Q: The target is UPF0228 protein MA_0511 from Methanosarcina acetivorans.

Target sequence: MSKINKEIAIFIVFLILVALWGLFVKVPVEETKTPDPESQVSGMTIQFKDGISESEVRTILQNCNMTRNYRMTYDNSSEDYYIMADKDNWSDIRRELVDEMKETNKKNWTVSTPAHVIRKEDYYVLPISGQAIKDEKFLAILDKYDIGVEKFLWCDISFLYSDGPLTYWIPKEDAIRIKNELEQNDNIFSVQFDYLFPPFDPTT

Starting minibinder: GILLREYYTFTFPADPDGDDDLLTLFLELVQTRDGDETTVRITARAIVNGTLDDPDPDDVQTVQVIFPAGTDPDDIDMEAVAERILRILRS

This is the structural model for those sequences.
């Protein structure tokens, strides 16, 4: 047997052993458990800082293991605004803004309620309405604290059955991992899960 | 464009074991139109023992529910949606 034939034979034996090892290494068969409806995440709504491009968003998502094909809609045209308030000033800023809303008594004219506040490490992100940014009293409060108005960017993710067009779901534990990875990016304010109503039939 | 924006409030025990704590869900329903298609999205803010005026921001949880394209908001059972949101929060 020539040296070349021996080397080919050794290589072939190695490939057979790797294949046999794959047969004996049982990847834990994920128990095909019908997921509870509460564990079916159908999509994500992602809020970004102003200034990030659609191509940058696509790159961020490509670097995540999204586990399933998805559709992405990037929206930089909405009139969704926010301010950032240092934690040291938050109580005073919130009180003045809330008091201004009560004085105007407008039903949908908002600084959003405190329930819409996004907490970051050193500051709060407060969503505000397009009407508020045109109001002289609101602007005077912002000027008092040296706060600028910024615009949100939105990205909606819909997970797909196969290549689409039908919306589907991923397990909640995968969605939580993705959320945690995305929220490490300084340009991402929040990742919210979308749940379809009614939930998917677990038998299909 | 936004066709409809509505608000709902639901209150539940925060802990099914009979704790005095209350969980309040503040729901915002938004219907939008994109071309010939409409969509409905409900965003819930969940606050334990809080009010709209003074929740601790760290205690606010958010759940978002979406509906099949073309869903008529008048056909939505808001109590069923609130109960699903509650189960999501408790899971």
């Amino acid at each position: 047997m020539s040296k070349i034939n021996k080397e080919i034979a050794i290589f072939i034996v190695f490939l057979i052993l790797v294949a046999l090892w794959g047969l004996f290494v049982k990847v834990p068969v994920e128990e095909t458990k019908t997921p509870d409806p509460e564990s079916q995440v159908s999509g994500m709504t992602i809020q970004f800082k102003d200034g990030i491009s659609e191509s940058e968003v696509r790159t961020i998502l490509q670097n995540c293991n999204m586990t399933r094909n998805y559709r992405m809609t990037y929206d930089n045209s909405s009139e969704d605004y926010y301010i950032m308030a240092d934690k040291d000033n938050w109580s005073d800023i919130r009180r003045e803004l809330v008091d201004e809303m009560k004085e105007t008594n407008k039903k949908n004219w908002t600084v959003s309620t405190p329930a819409h506040v996004i907490r970051k490490e050193d500051y709060y992100v407060l969503p505000i309405s397009g009407q508020a940014i045109k109001d002289e009293k609101f602007l005077a409060i912002l000027d008092k604290y040296d706060i600028g108005v910024e615009k949100f960017l939105w990205c909606d993710i819909s997970f797909l059955y196969s290549d689409g067009p039908l919306t589907y779901w991923i397990p909640k534990e995968d969605a939580i991992r993705i959320k945690n990875e995305l929220e490490q990016n300084d340009n991402i304010f929040s990742v919210q899960f979308d749940y379809l109503f009614p939930p998917f039939d677990p038998t299909t | 464009g936004i066709l409809l924006r509505e608000y709902y409030t639901f209150t539940f025990p925060a802990d099914p074991d009979g704790d005095d704590d209350l969980l309040t869900l503040f729901l915002e329903l938004v219907q939008t139109r994109d071309g010939d298609e409409t969509t409905v999205r409900i965003t819930a803010r969940a606050i334990v023992n809080g009010t709209l005026d003074d929740p601790d921001p760290d205690d606010v949880q958010t759940v978002q529910v979406i509906f099949p394209a073309g869903t008529d908001p008048d056909d939505i059972d808001m109590e069923a949606v609130a109960e699903r949101i509650l189960r999501i929060l408790r899971s």

A: All structures and binding effects described here, however plausible, are predictions rather than measurements.

Q: What does F67W do in the binder's fourth strand?

A: Predicted affinity decreases. Both rings rest against target F197, but binder A80 loses its contact with that residue, so the bulkier indole may disturb the packing around it.

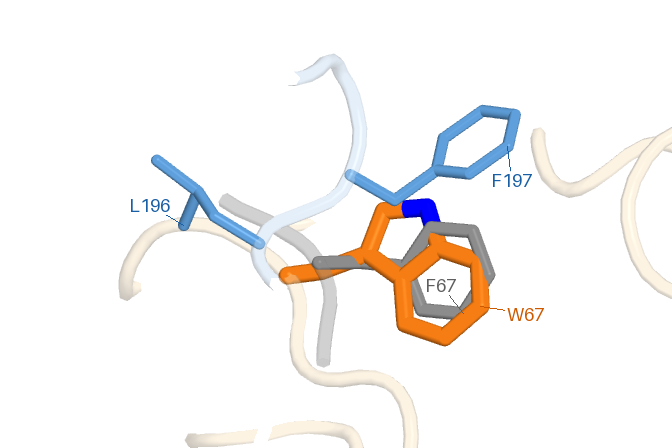
F67W beside target L196 and F197, with the old side chain gray, the new one orange and target residues blue. Only one of the repeated predictions is pictured each time, with dashes for its possible hydrogen bonds; the text goes by what most predictions agree on, which may be fewer bonds.

Q: What about D54Q, in a loop?

A: It is predicted to be neutral. Removing the charge ends a salt bridge to target R94, and the binder shifts. New contacts with target T113 and P114 may compensate.

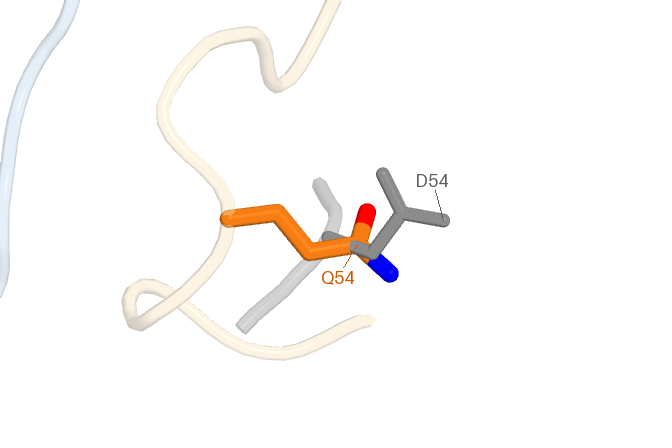
D54Q, with the old binder superimposed on the new pose.

Q: And V60L, just before the fourth strand?

A: Predicted affinity probably falls. Valine touches target A115, and the longer leucine also reaches H116. However, binder R45 loses its hold on target A115, and binder P55 leaves target P114, which may outweigh the gain.

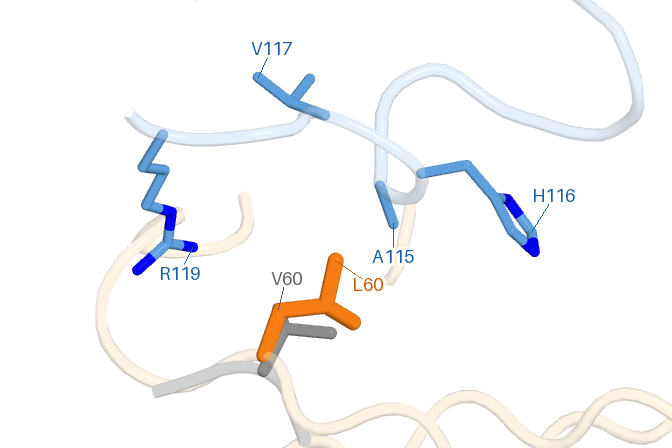
V60L with target A115, H116, V117 and R119.

Q: How does the loop mutant D53V fare?

A: The change is predicted to be deleterious. The aspartate's backbone hydrogen-bonds to target R94, whereas valine only grazes target T113. A branched, hydrophobic residue may favor a different loop shape.

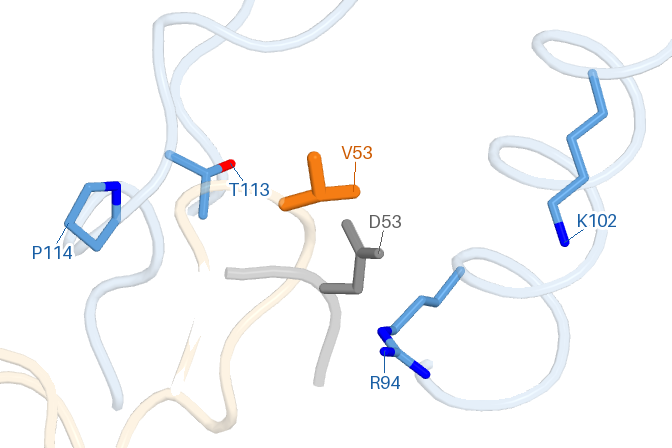
D53V with target R94, K102, T113 and P114.

Q: What if F67W is paired with its neighbor, as F67W/P68L?

A: Predicted affinity falls sharply. Originally F67 lies against target F197 and P68 brushes target L196 and F197, but the mutant cannot be placed reliably. Since it fares worse than F67W alone, losing proline's rigidity may add to the harm.

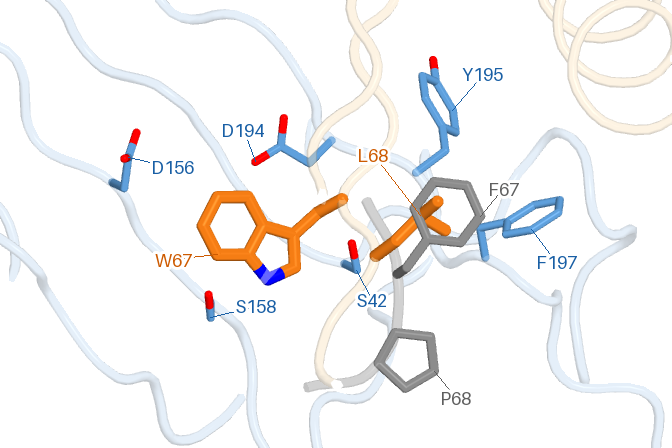
F67W/P68L near target D194, Y195 and F197, with the old binder overlaid on the new pose.

Q: What about R45Y/V81L, in the third strand and the helix?

A: The pair is predicted to be tolerated. Tyrosine keeps arginine's contact with target A115 but hydrogen-bonds to target H116 instead of the A115 backbone. Leucine meets target F197 as valine does. The starting design remains the current lead.

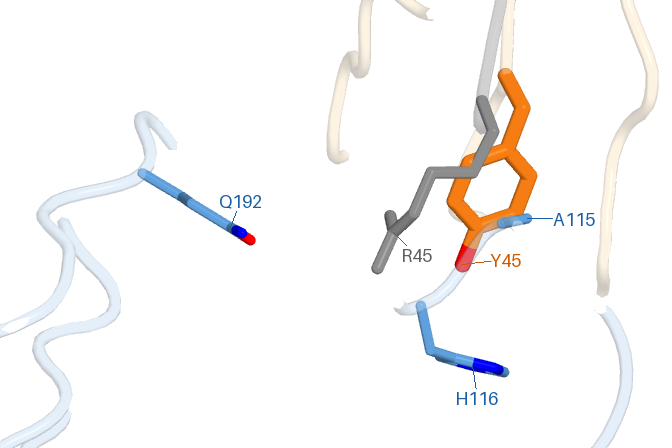
R45Y with target A115, H116 and Q192.

Q: And P55M/Q64A, in the loop and the fourth strand?

A: This is predicted to be severely damaging. Methionine touches target P114 as proline does. Alanine gives up glutamine's hydrogen bonds to target T45 and D194, and the backbone bond to target F193 also goes. Weaker strand pairing is a plausible cause, though neither change is tested alone.

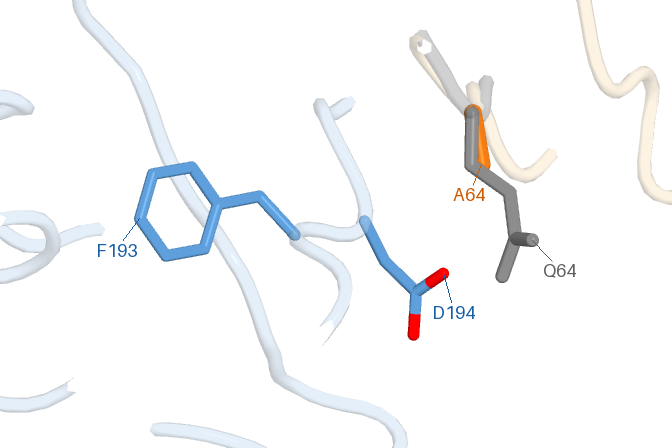
Q64A with target F193 and D194, the old binder superimposed on the new pose.

Q: What does R41K do in the third strand?

A: Predicted affinity rises, and this mutant becomes the current lead. Lysine preserves the salt bridge to target D156 and adds a hydrogen bond to target T45. Its compact charged tip may fit this polar patch better than arginine's broad one.

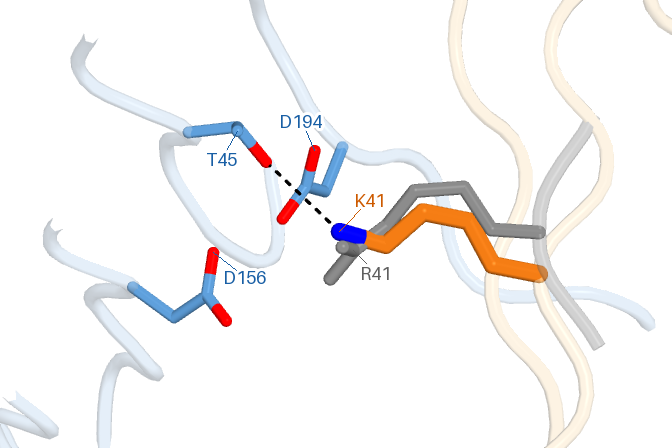
R41K with target T45, D156 and D194.

Q: On that background, what about L52E/P55V in the loop?

A: The pair is predicted to be beneficial, and both changes join the current lead. Neither old residue holds a lasting target contact in the R41K design. Now the E52 backbone hydrogen-bonds to target T113 and A115, while V55 nestles against target P114 and A115. This suggests a better-seated loop rather than a charge effect, but the credit cannot be divided.

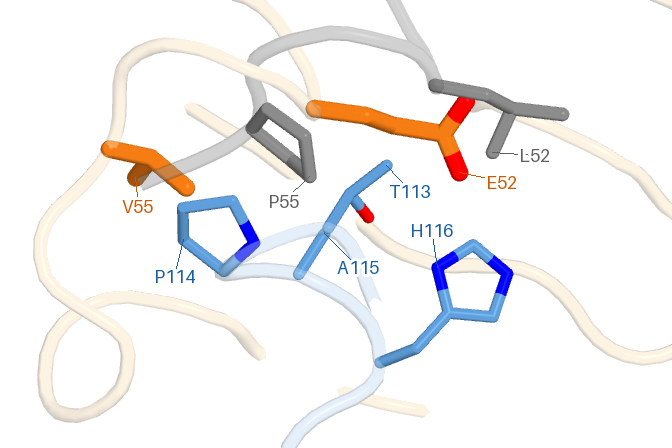
L52E/P55V with target T113, P114, A115 and H116.

Q: How does Q64N fare in the fourth strand?

A: Predicted affinity increases, so N64 is carried forward too. Asparagine keeps glutamine's hydrogen bonds to target T45 and D194, adds one to Q192, and pairs its backbone with target F193 as well as Y195. The shorter amide may let the strands settle together.

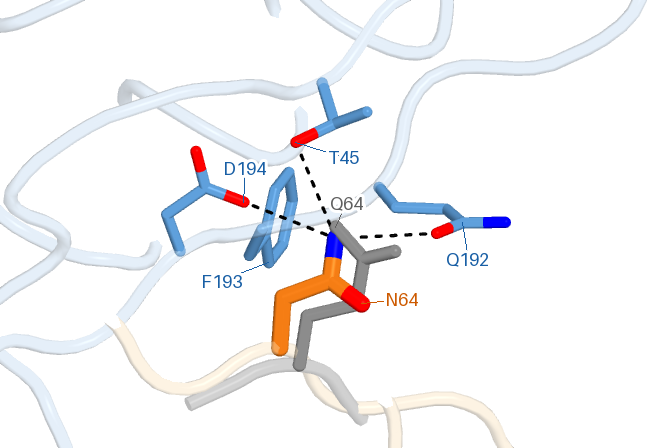
Q64N with target T45, Q192, F193 and D194.

Q: What happens with R84F, in the helix?

A: Predicted affinity holds about level. Arginine hydrogen-bonds to the backbone of target L196 and leans on F197 and P199. Phenylalanine trades that bond for wider packing that takes in target P37, Y195 and L196, apparently an even exchange.

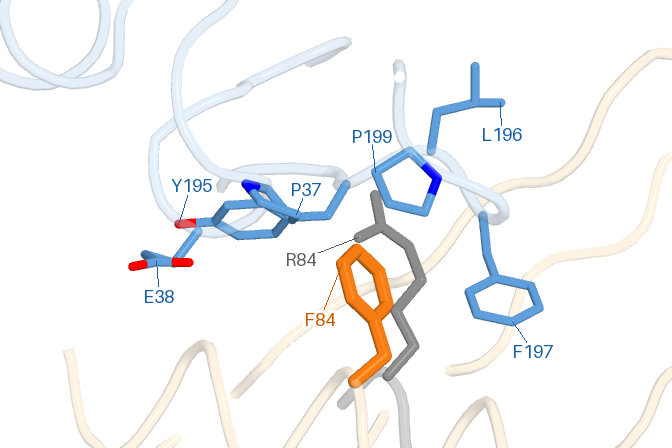
R84F with target P37, Y195, L196, F197 and P199.

Q: And both sites together, as N64Y/R84V?

A: The combination is predicted to be neutral. Tyrosine replaces asparagine's side-chain hydrogen bonds with packing against target T45, Q192 and D194, and the backbone pairing survives. Valine retains only the contact with target F197. Either change could mask the other's effect.

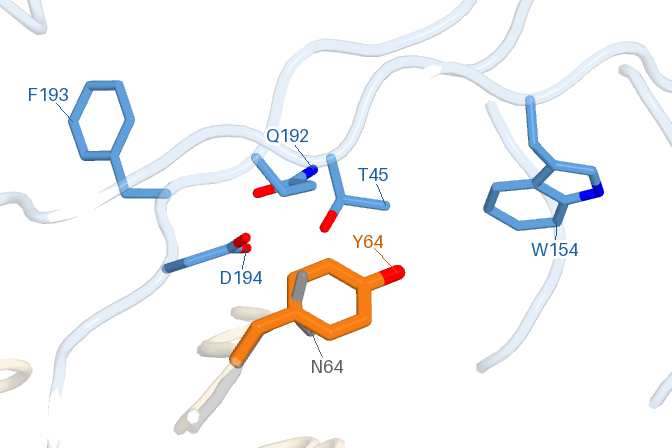
N64Y with target T45, W154, Q192, F193 and D194.

Q: What about N64W alone?

A: Here predicted affinity decreases. Tryptophan lies against target T45, W154 and Q192, but loses asparagine's side-chain hydrogen bonds and, unlike tyrosine, the backbone bond to target F193. Its bulk may pry at the paired strands.

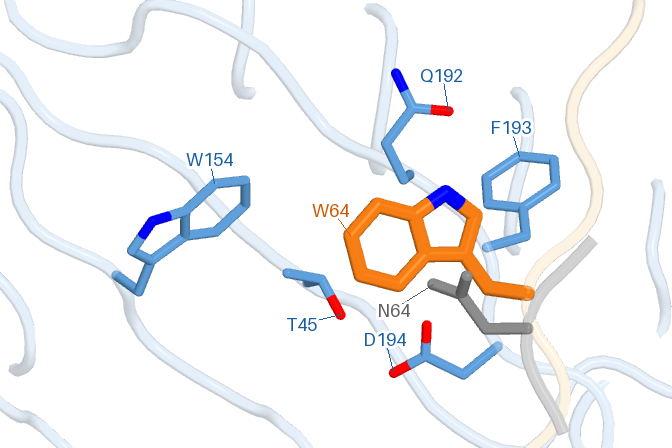
N64W with target T45, W154, Q192, F193 and D194.

Q: And N64D?

A: It is predicted to be slightly deleterious. Aspartate preserves the backbone pairing and the bonds to target T45 and Q192. It also puts a negative charge beside target D194, so repulsion probably replaces a hydrogen bond.

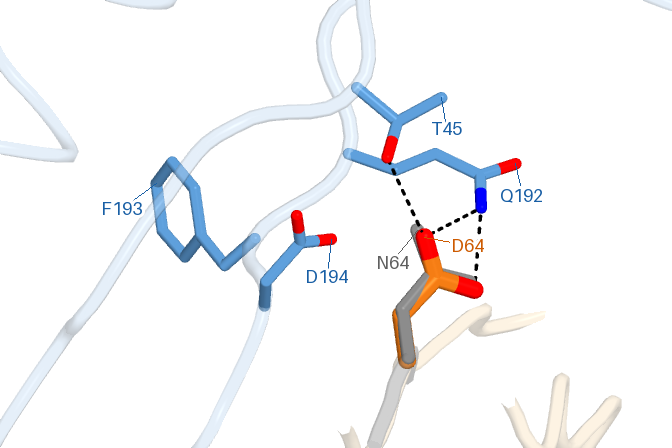
N64D with target T45, Q192, F193 and D194.

Q: How does N64R/I66S do, with both in the fourth strand?

A: Predicted affinity falls steeply. Arginine forms a salt bridge with target D194 but loses the backbone bond to F193. Serine keeps its backbone pairing and hydrogen-bonds to target S42, yet lacks isoleucine's hydrophobic contact with target L196. Either loss could contribute.

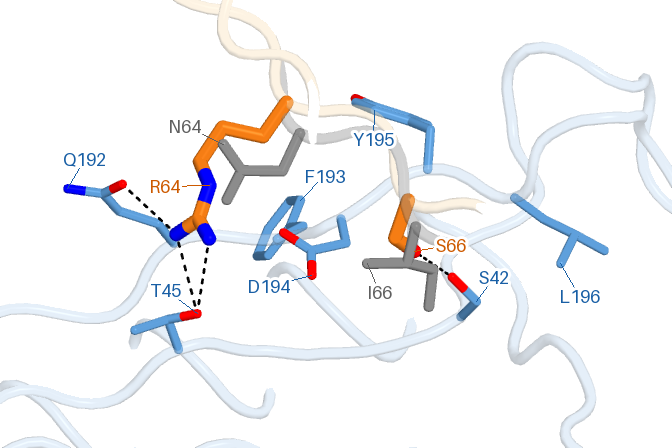
N64R/I66S with target S42, T45, F193, D194 and L196.

Q: What about K41N/N64G, in the third and fourth strands?

A: The pair is predicted to be tolerated. N41 loses lysine's links to target T45 and D156, and glycine keeps only the backbone bonds to target F193 and Y195. The contacts do not readily explain why these losses cost so little.

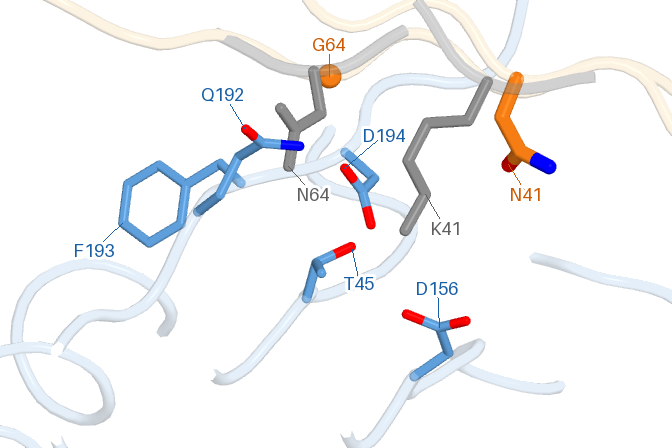
K41N/N64G with target T45, D156, Q192, F193 and D194.

Q: And D56F/R84V, in the loop and the helix?

A: Predicted affinity is essentially unchanged. D56 has no stable partner, whereas phenylalanine enters a largely hydrophobic target patch including W90, L97, V98, V117 and L126. Meanwhile the binder shifts, its K41 lets go of target T45 and D156, and V84 touches only target F197. Gains and losses may cancel.

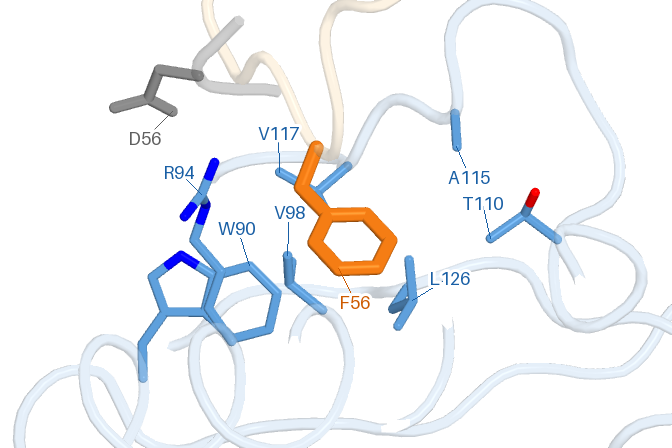
D56F with target W90, V98, V117 and L126, the old binder overlaid on the new pose.

Q: Which design is best overall?

A: The one carrying R41K/L52E/P55V/Q64N. Its predicted affinity increases greatly over the start, and its interface is modelled with confidence.

Its sequence: GILLREYYTFTFPADPDGDDDLLTLFLELVQTRDGDETTVKITARAIVNGTEDDVDPDDVQTVNVIFPAGTDPDDIDMEAVAERILRILRS

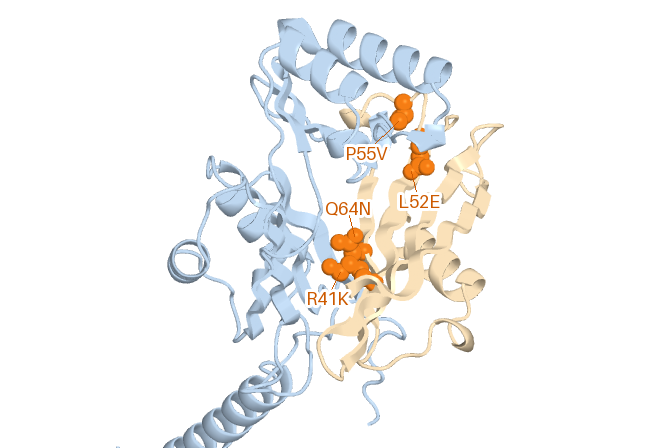
The whole final complex, with the target pale blue, the binder pale orange and the changed side chains as orange spheres.

Q: What does this target want from a binder?

A: The predictions favor a strand whose positions 64 and 66 pair with the backbone of target F193, Y195 and F197. Asparagine does best among single changes at 64, though glycine and tyrosine keep the pairing and are tolerated in double mutants. Hydrophobic side chains surround this strand pair, with binder I66 on target L196 and binder V65, F67, A80 and V81 around target F197.

They also favor lysine over arginine at binder position 41, near target D156, although that salt bridge appears dispensable. In the binder's loop, E52 and V55 together suit target T113 to A115. Binder position 84 accepts arginine or a hydrophobic residue.

The predictions argue against tryptophan at binder 64 or 67, valine at 53, probably leucine at 60 and, mildly, aspartate at 64. The combinations most to avoid are F67W/P68L, P55M/Q64A and N64R/I66S, all of which alter the pairing strand.